# Side-chain substitutions in a minibinder for a DUF2505 protein

The target, a DUF2505 domain-containing protein from Nocardiaceae: MPRPIAHSASVPASVDKVHAALVSEQYWKDRVADIGGPGAELVSITAINGTISVVISQSIPEDELPAAVTAFKKGPLVIERSESWGPFGGNRAEGKFGATVEGAPASISGTTLLEGDATSSTLSLSGTTEVKIPLFGSKIESMISEQVLALIDNEHEYTGNWIDKNL

The starting binder, a helical minibinder of 72 residues: SPEEEITKKAKKMFDKRVKKFMKPMEEYEEKIKDSPDYDKEMDDLEIVTILMAVMNGMNVNFIKRKMLKLLQ

Modelled complex:
Amino acid sequence: MPRPIAHSASVPASVDKVHAALVSEQYWKDRVADIGGPGAELVSITAINGTISVVISQSIPEDELPAAVTAFKKGPLVIERSESWGPFGGNRAEGKFGATVEGAPASISGTTLLEGDATSSTLSLSGTTEVKIPLFGSKIESMISEQVLALIDNEHEYTGNWIDKNL
Amino acid sequence: SPEEEITKKAKKMFDKRVKKFMKPMEEYEEKIKDSPDYDKEMDDLEIVTILMAVMNGMNVNFIKRKMLKLLQ
Repeated sequence: MPRPIAHSASVPASVDKVHAALVSEQYWKDRVADIGGPGAELVSITAINGTISVVISQSIPEDELPAAVTAFKKGPLVIERSESWGPFGGNRAEGKFGATVEGAPASISGTTLLEGDATSSTLSLSGTTEVKIPLFGSKIESMISEQVLALIDNEHEYTGNWIDKNL
Repeated sequence: SPEEEITKKAKKMFDKRVKKFMKPMEEYEEKIKDSPDYDKEMDDLEIVTILMAVMNGMNVNFIKRKMLKLLQ
């Protein structure tokens, strides 16, 4: 059964600057290089008319994986992520995100929303996981959600920092 | 070197995170060891383990990169 995931956070930057960063090829190149990790690649990127579509591959090399993990999966862990953003208007923009894990029947997908004003922005996401969550109950789900939300928070922090340096 | 110390800290952090999230999964495996659905539930455990490892590994990598940046 698909499981919902939702997040909302503030970025202390004007909403037009946040959109400008998110649709910038240089932002995504810098982000992959700066926080993508040792195997990260910008697989594809298309920036056109104030929109963007990006696919990123990230990995954890097998020699960095604890034995408890390699008991279940040999080789590196590879995740492919996609993100797209539409045009800016009315202090608002909409987008989509997705992620899949190589070798596992697991995916996440959903929509994103950017809104704000001249001093601050709110980045929100809403989506679902397309994987059967184990029968452990809410504790495991909370652990998964916590890690996903931490990743999102870290990336938003990067976005704010990138804007301060480049825009 | 400071970079080698940060790398060791990050690896230790990842090991600790994995031990933490594996504990409830091991407890669940013990509960289901005689279940007629054992094989299916073990497949679910493998998926969750892979997902948790990817997400924790990516979060640890971010922390490692922040620590390395402070050296500069």

The site on the target combines a helix running through M143, Q147, L151 and N154, strand residues such as I79, V101 and V131, and loops bearing P66, F72, P105 and F136. It is largely hydrophobic, with some polar and charged groups. The binder meets it with helices 1 and 2.

All structures and binding effects described here are computed, and none has been checked by experiment. Each variant makes a substitution in the best binder so far, the incumbent, and is compared with it.

## 1. F62N

Binder F62 rests against target I35 and N154. What happens when a small amide replaces its ring?

The substitution is computed to be favorable, and the variant becomes the incumbent. N62 gives up I35 but stays against N154 and now hydrogen-bonds to it. The likely gain is that the target's amide has a polar partner, which a phenyl ring could not provide.

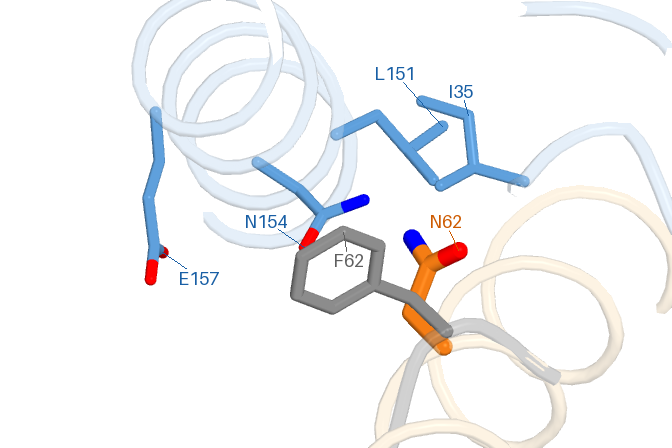
Binder F62N with target I35, L151, N154 and E157, showing the old side chain in gray, the new one in orange and target residues in blue. Each close-up shows one of several predicted models, with close polar atoms joined by dashes; the text goes by what most predictions agree on, which may be fewer bonds.

## 2. V54Q

Binder V54 sits against target L77 and I79. How does the longer, polar glutamine fare here?

It is expected to reduce affinity sharply. The modeled variant has no reliable binding orientation, so its contacts cannot be read. An amide among these aliphatic side chains would probably lose its water without finding hydrogen-bond partners.

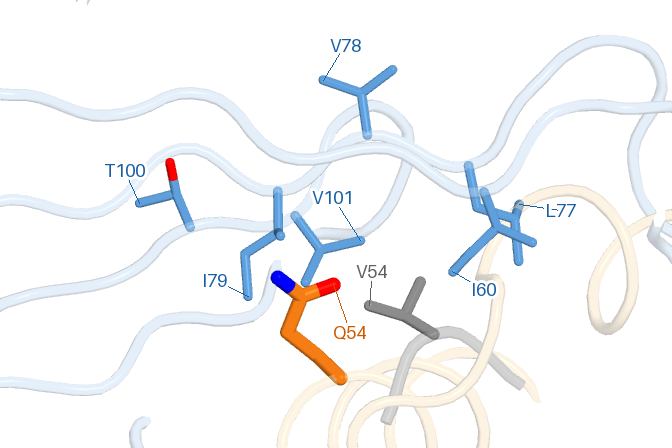
Binder V54Q, overlaid on the incumbent's pose, with target I60, L77, I79 and V101.

## 3. E46D

Binder E46 lies against target F72. What follows from shortening it while keeping its charge?

Predicted affinity is about the same, and the incumbent stays. D46 still meets F72, while helix 1 gains some contacts and loses others. The extra methylene of glutamate appears to contribute little.

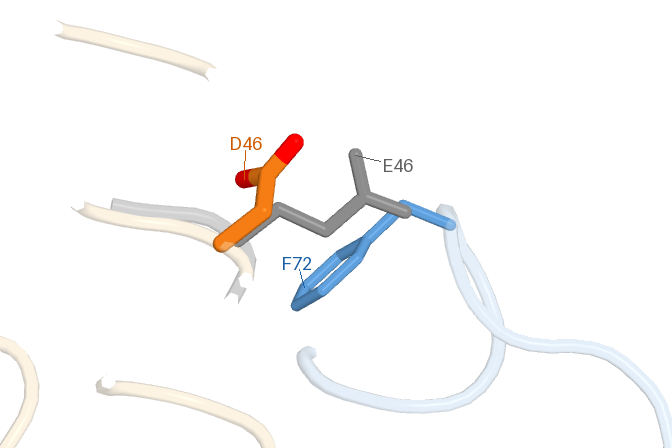
Binder E46D with target F72.

## 4. M58F

Binder M58 contacts target I79 and L151. How does a rigid aromatic ring compare with this flexible chain?

The ring is expected to hurt binding. F58 keeps I79 and reaches target Q58, S59 and I60, but leaves L151. Elsewhere, binder F14 loses target I60 and binder Y28 loses target L135. The ring may be unable to follow the shape of the space as methionine does.

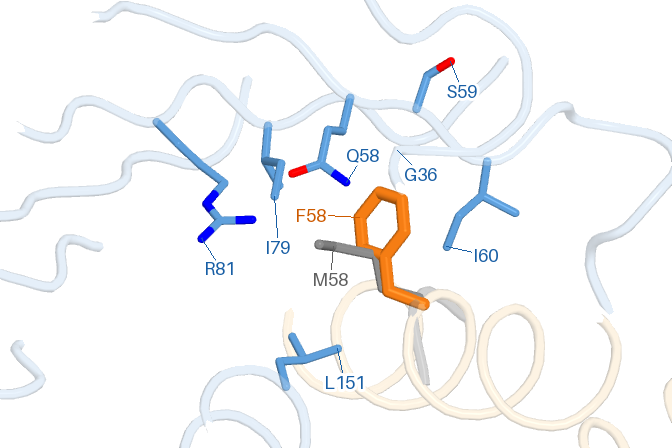
Binder M58F with target Q58, S59, I60, I79 and L151.

## 5. L51Y

Binder L51 nestles among target V101, A106 and V131. What does tyrosine do in its place?

The change is computed to be strongly unfavorable, and the binder's placement becomes uncertain. Tyrosine is probably too long for this hydrophobic recess, and its hydroxyl would be costly to bury there.

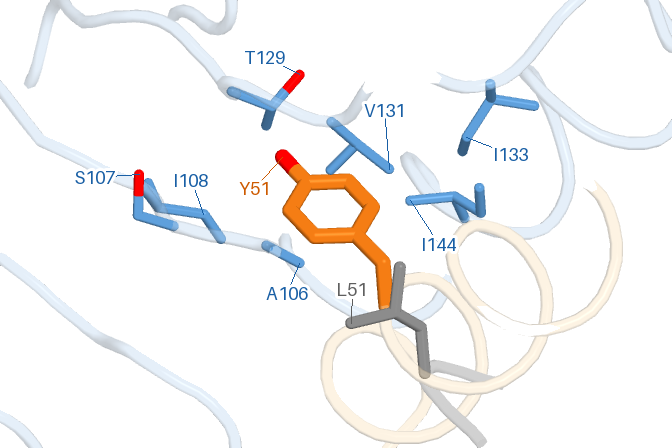
Binder L51Y, overlaid on the incumbent's pose, with target A106, I108, V131, I133 and I144.

## 6. M22Y

On helix 1, binder M22 leans on target F72. What comes of offering that ring an aromatic neighbor?

This variant is expected to reduce affinity greatly. Y22 contacts target A68 instead of F72, so the rings do not pair. Trading a broad hydrophobic partner for a methyl group may contribute, though it does not clearly explain so large an effect.

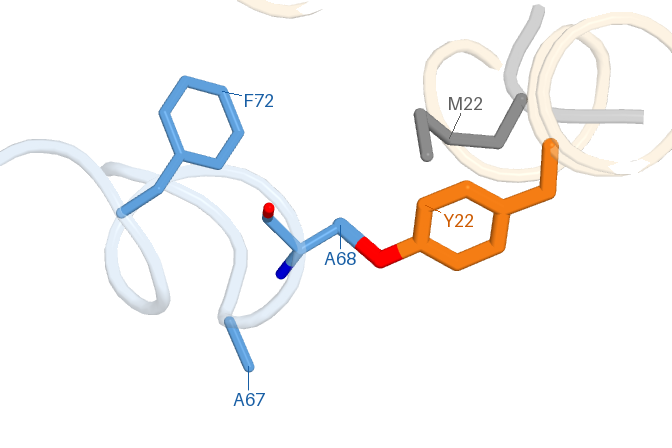
Binder M22Y with target A67, A68 and F72.

## 7. M58W

The incumbent still has M58 against target I79 and L151. How does tryptophan behave there?

It is computed to be highly unfavorable, more so than phenylalanine. W58 keeps both partners and adds target Q58 and I60. Binder I47 picks up target A104, but binder F14, D15 and D44 lose contacts. The bulky indole plausibly shifts the binder, so extra local contact need not mean a better overall fit.

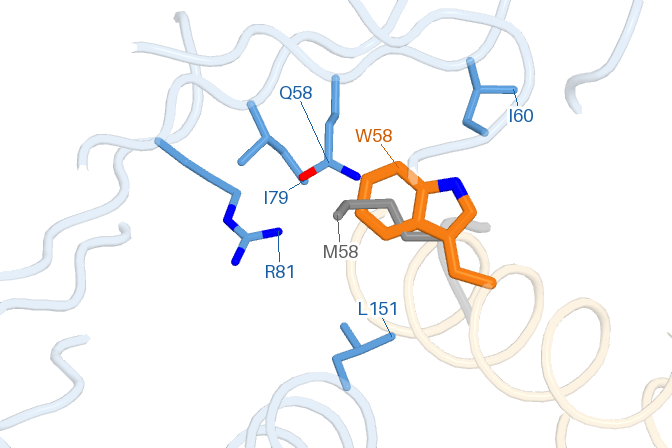
Binder M58W with target Q58, I60, I79, R81 and L151.

## 8. D15E

Binder D15 touches target P66. What is the effect of lengthening this acid?

No real change in affinity is predicted, and D15 is kept. E15 touches the same proline, which offers neither a charge nor a hydrogen-bond donor to favor one acid over the other.

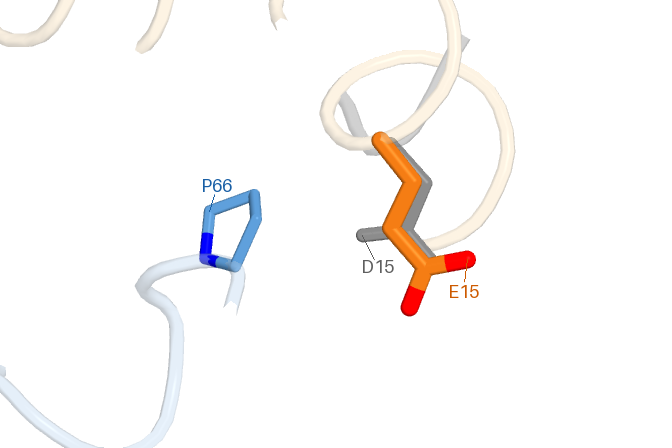
Binder D15E with target P66.

## 9. F21Q

Binder F21 lies on target M143. What happens when glutamine takes over?

The substitution is computed to be roughly neutral and is not carried forward. Q21 maintains the M143 contact, while other contacts, mostly on helix 1, come and go. An aromatic ring seems unnecessary here, perhaps because glutamine's methylenes can also rest against methionine.

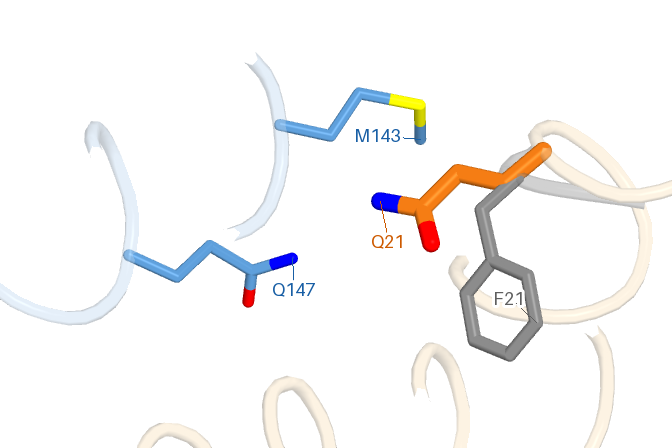
Binder F21Q with target M143 and Q147.

## 10. M58V

Binder M58 spans target I79 and L151. How does a short, branched side chain compare?

Valine is expected to reduce affinity. V58 retains L151 but not I79, and binder L51 loses target V101 and A106. Taken with the aromatic variants, this suggests that the position needs both reach and flexibility.

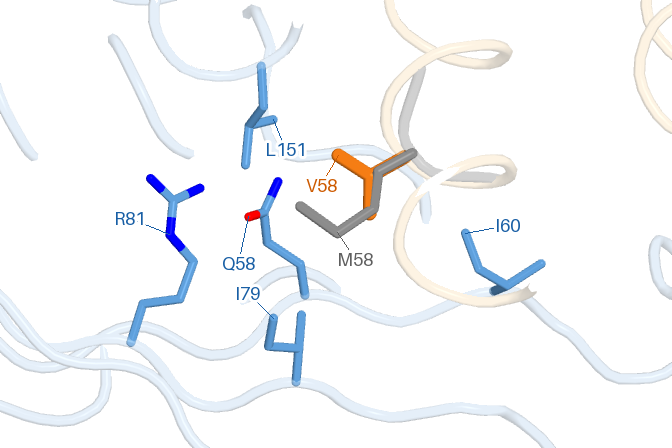
Binder M58V with target Q58, I60, I79 and L151.

## 11. L51I

Binder L51 contacts target V101, A106 and V131. What changes when its branch moves closer to the backbone?

Computed binding hardly changes, so leucine stays. I51 keeps A106 and V131 and exchanges V101 for target I144. Given the tyrosine result, aliphatic character and size seem to matter more than exact branching.

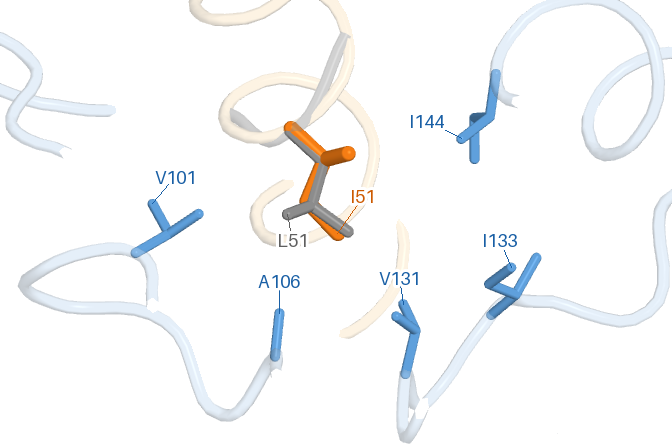
Binder L51I with target V101, A106, V131 and I144.

## 12. E41M

Binder E41 only grazes target P134. What does a hydrophobic side chain do here?

It is expected neither to help nor to hurt, and the incumbent stands. M41 makes no persistent contact with the target, so the added hydrophobic surface probably has nothing to be buried against.

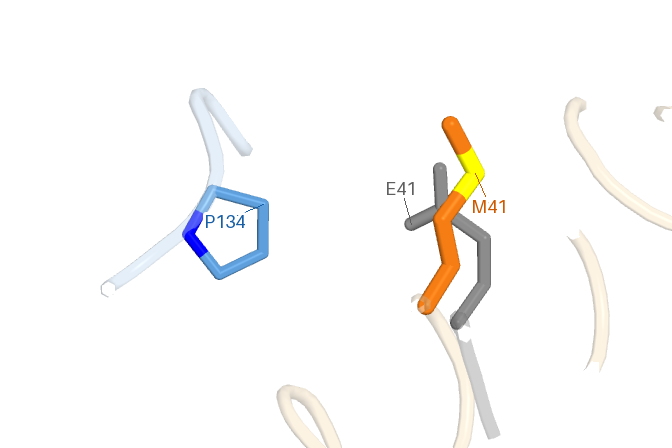
Binder E41M with target P134.

## 13. V48W

Binder V48 sits against target I133 and F136. How does a much larger hydrophobic residue fare?

Tryptophan is expected to hurt binding severely. The model no longer settles on a dependable arrangement of the two chains. Most likely the space beside this target loop fits valine but cannot hold an indole.

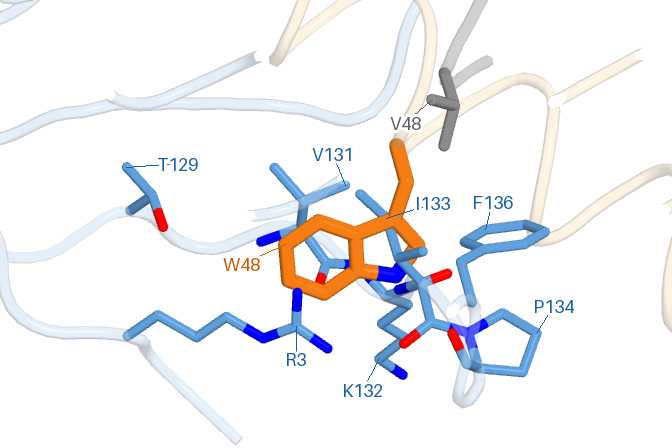
Binder V48W, overlaid on the incumbent's pose, with target V131, I133, P134 and F136.

## 14. I47R

Binder I47 rests on target P105. What follows when a long, positively charged side chain replaces it?

Arginine is expected to enhance affinity, and this variant, which also carries N62, becomes the incumbent. R47 lies along target G103 and A104 and hydrogen-bonds to the backbone of G103. Helix 1 also shifts its contacts, gaining at target F136, I140 and M143 and losing at I60, L65 and P66. The benefit probably comes from arginine reaching a backbone carbonyl that isoleucine cannot satisfy, although the shift may contribute.

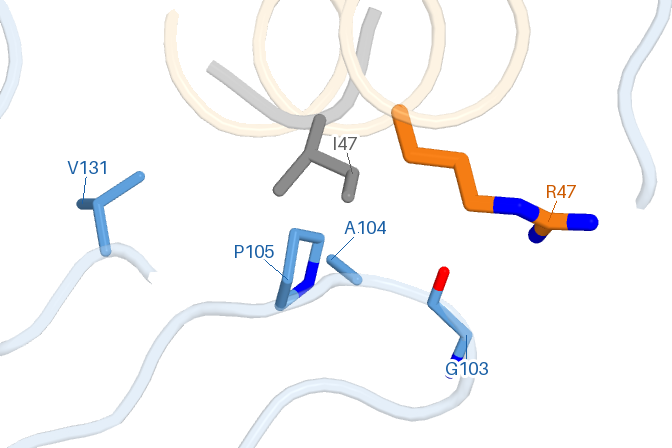
Binder I47R with target G103, A104 and P105.

## 15. K31A

Binder K31 has no lasting contact with the target. What does trimming it to alanine do?

The computed effect is negligible, and K31 remains. A31 is likewise out of contact. Binder P24, Y28 and V48 each lose a contact, apparently at little cost.

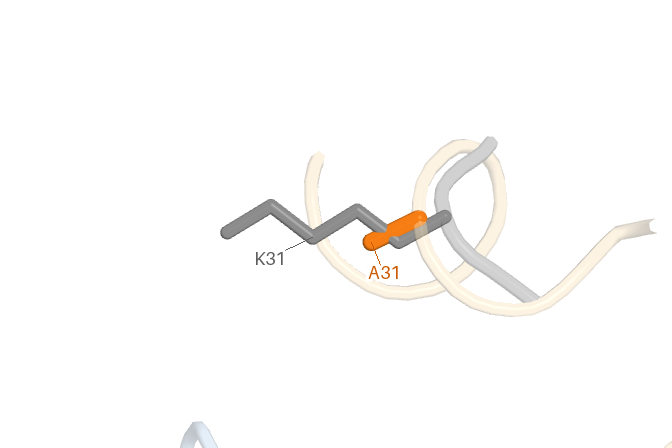
Binder K31A, with no target residue near enough to be drawn.

## 16. N61H

Binder N61 brushes target E64. How does histidine compare?

The variant is predicted to bind about as well as the incumbent, which stays. H61 only skims target D34 and G37, and binder M58 loses target I60. Neither residue at position 61 seems engaged enough to matter.

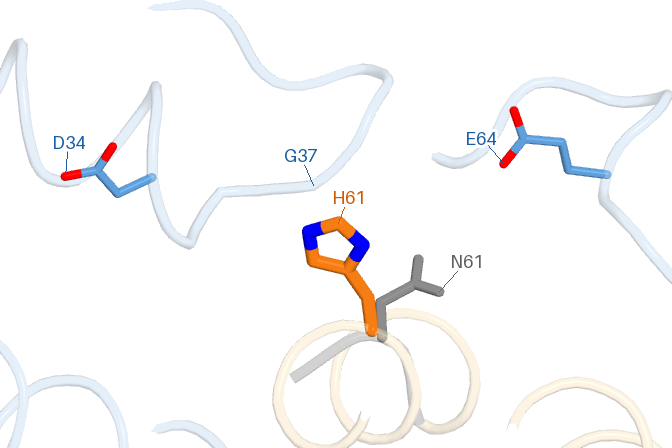
Binder N61H with target D34, G37 and E64.

## 17. E46D

Binder E46 still lies against target F72. What does aspartate do now that R47 is next door?

Again the substitution is computed to be about neutral, and it is not adopted. D46 keeps F72 and also touches target K74, but no salt bridge appears. Nearness to an opposite charge is evidently not enough here.

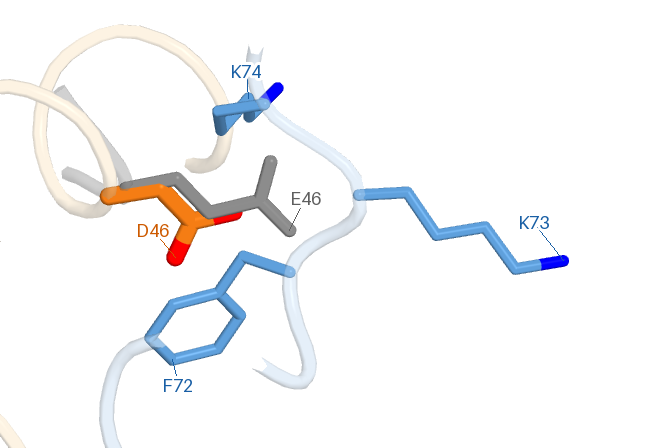
Binder E46D with target F72, K73 and K74.

## 18. N56Y

Binder N56 rests against target Q147 and hydrogen-bonds to it. What happens with tyrosine?

The substitution is computed to be unfavorable. Y56 still touches Q147 but loses the hydrogen bond, and the bond from binder R17 to Q147 disappears too. Binder F14 and F21 gain hydrophobic contacts while binder P24 loses some. The ring probably disrupts the polar network around Q147.

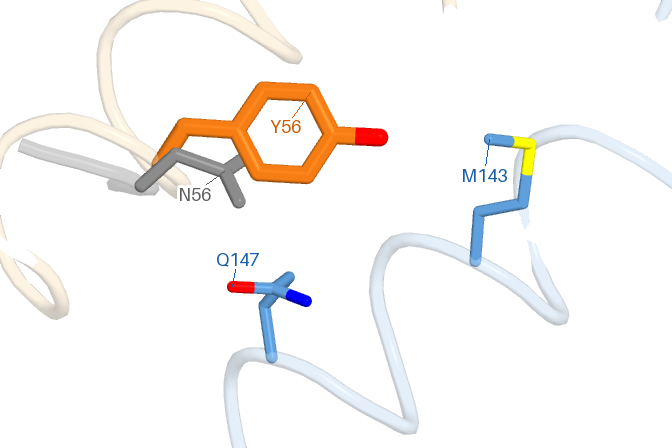
Binder N56Y with target M143 and Q147.

## 19. V54Q

In the present incumbent, binder V54 contacts target I60. How does glutamine fare in this setting?

As before, it is expected to reduce affinity drastically, and no trustworthy bound arrangement emerges. Valine's closest partner has changed but is still aliphatic, which supports the inference that a longer, polar side chain does not suit this spot.

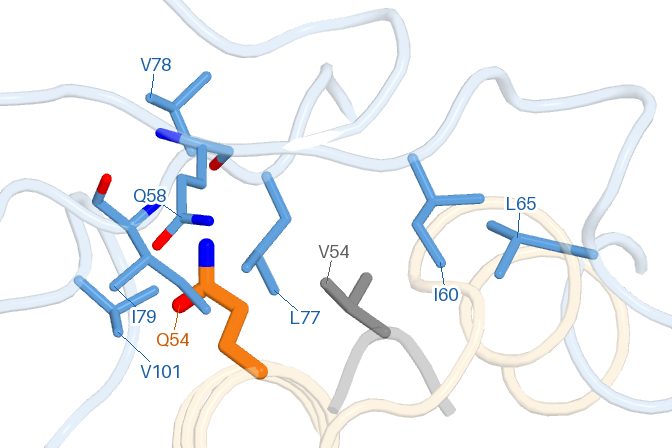
Binder V54Q, overlaid on the incumbent's pose, with target I60, L65, L77, I79 and V101.

## What this target wants from a binder

The best design overall carries I47R+F62N: SPEEEITKKAKKMFDKRVKKFMKPMEEYEEKIKDSPDYDKEMDDLERVTILMAVMNGMNVNNIKRKMLKLLQ

Its interface is modeled with confidence, and its predicted binding is far better than that of the starting binder.

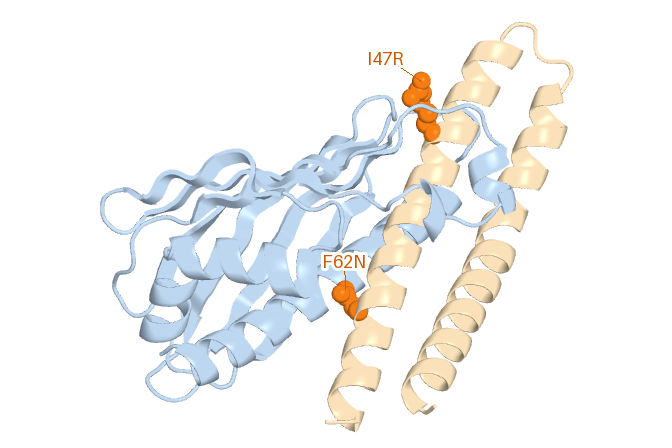
The final complex, with the target in pale blue, the binder in pale orange and the substituted side chains R47 and N62 as orange spheres.

The predictions favor a closely fitted aliphatic core on binder helix 2. Valine suits position 48, against target P105, I133 and F136, and position 54, against target I60. Position 51 takes leucine or isoleucine, with leucine finally lying against target L77, I79 and V101. Position 58 prefers methionine, which reaches target Q58, I60 and L151. Binder I50, M52 and M55 extend this core, and M25 and Y28 cover target F136, though none of these was varied.

Around the core, the predictions favor polar side chains with specific partners: binder R47 for the backbone of target G103, binder N62 for target N154, and binder N56 for target Q147. The final model also has hydrogen bonds from binder R17 and N59 to Q147, and a salt bridge between binder K66 and target E157. The substitutions tried at binder positions 15, 21, 31, 41, 46 and 61 make little computed difference.

The predictions argue against the aromatic residues tried at binder positions 22, 48, 51, 56 and 58, against glutamine at 54, and against shortening M58 to valine. They favor keeping the hydrophobic core at its present size and adding hydrogen bonds at its edges.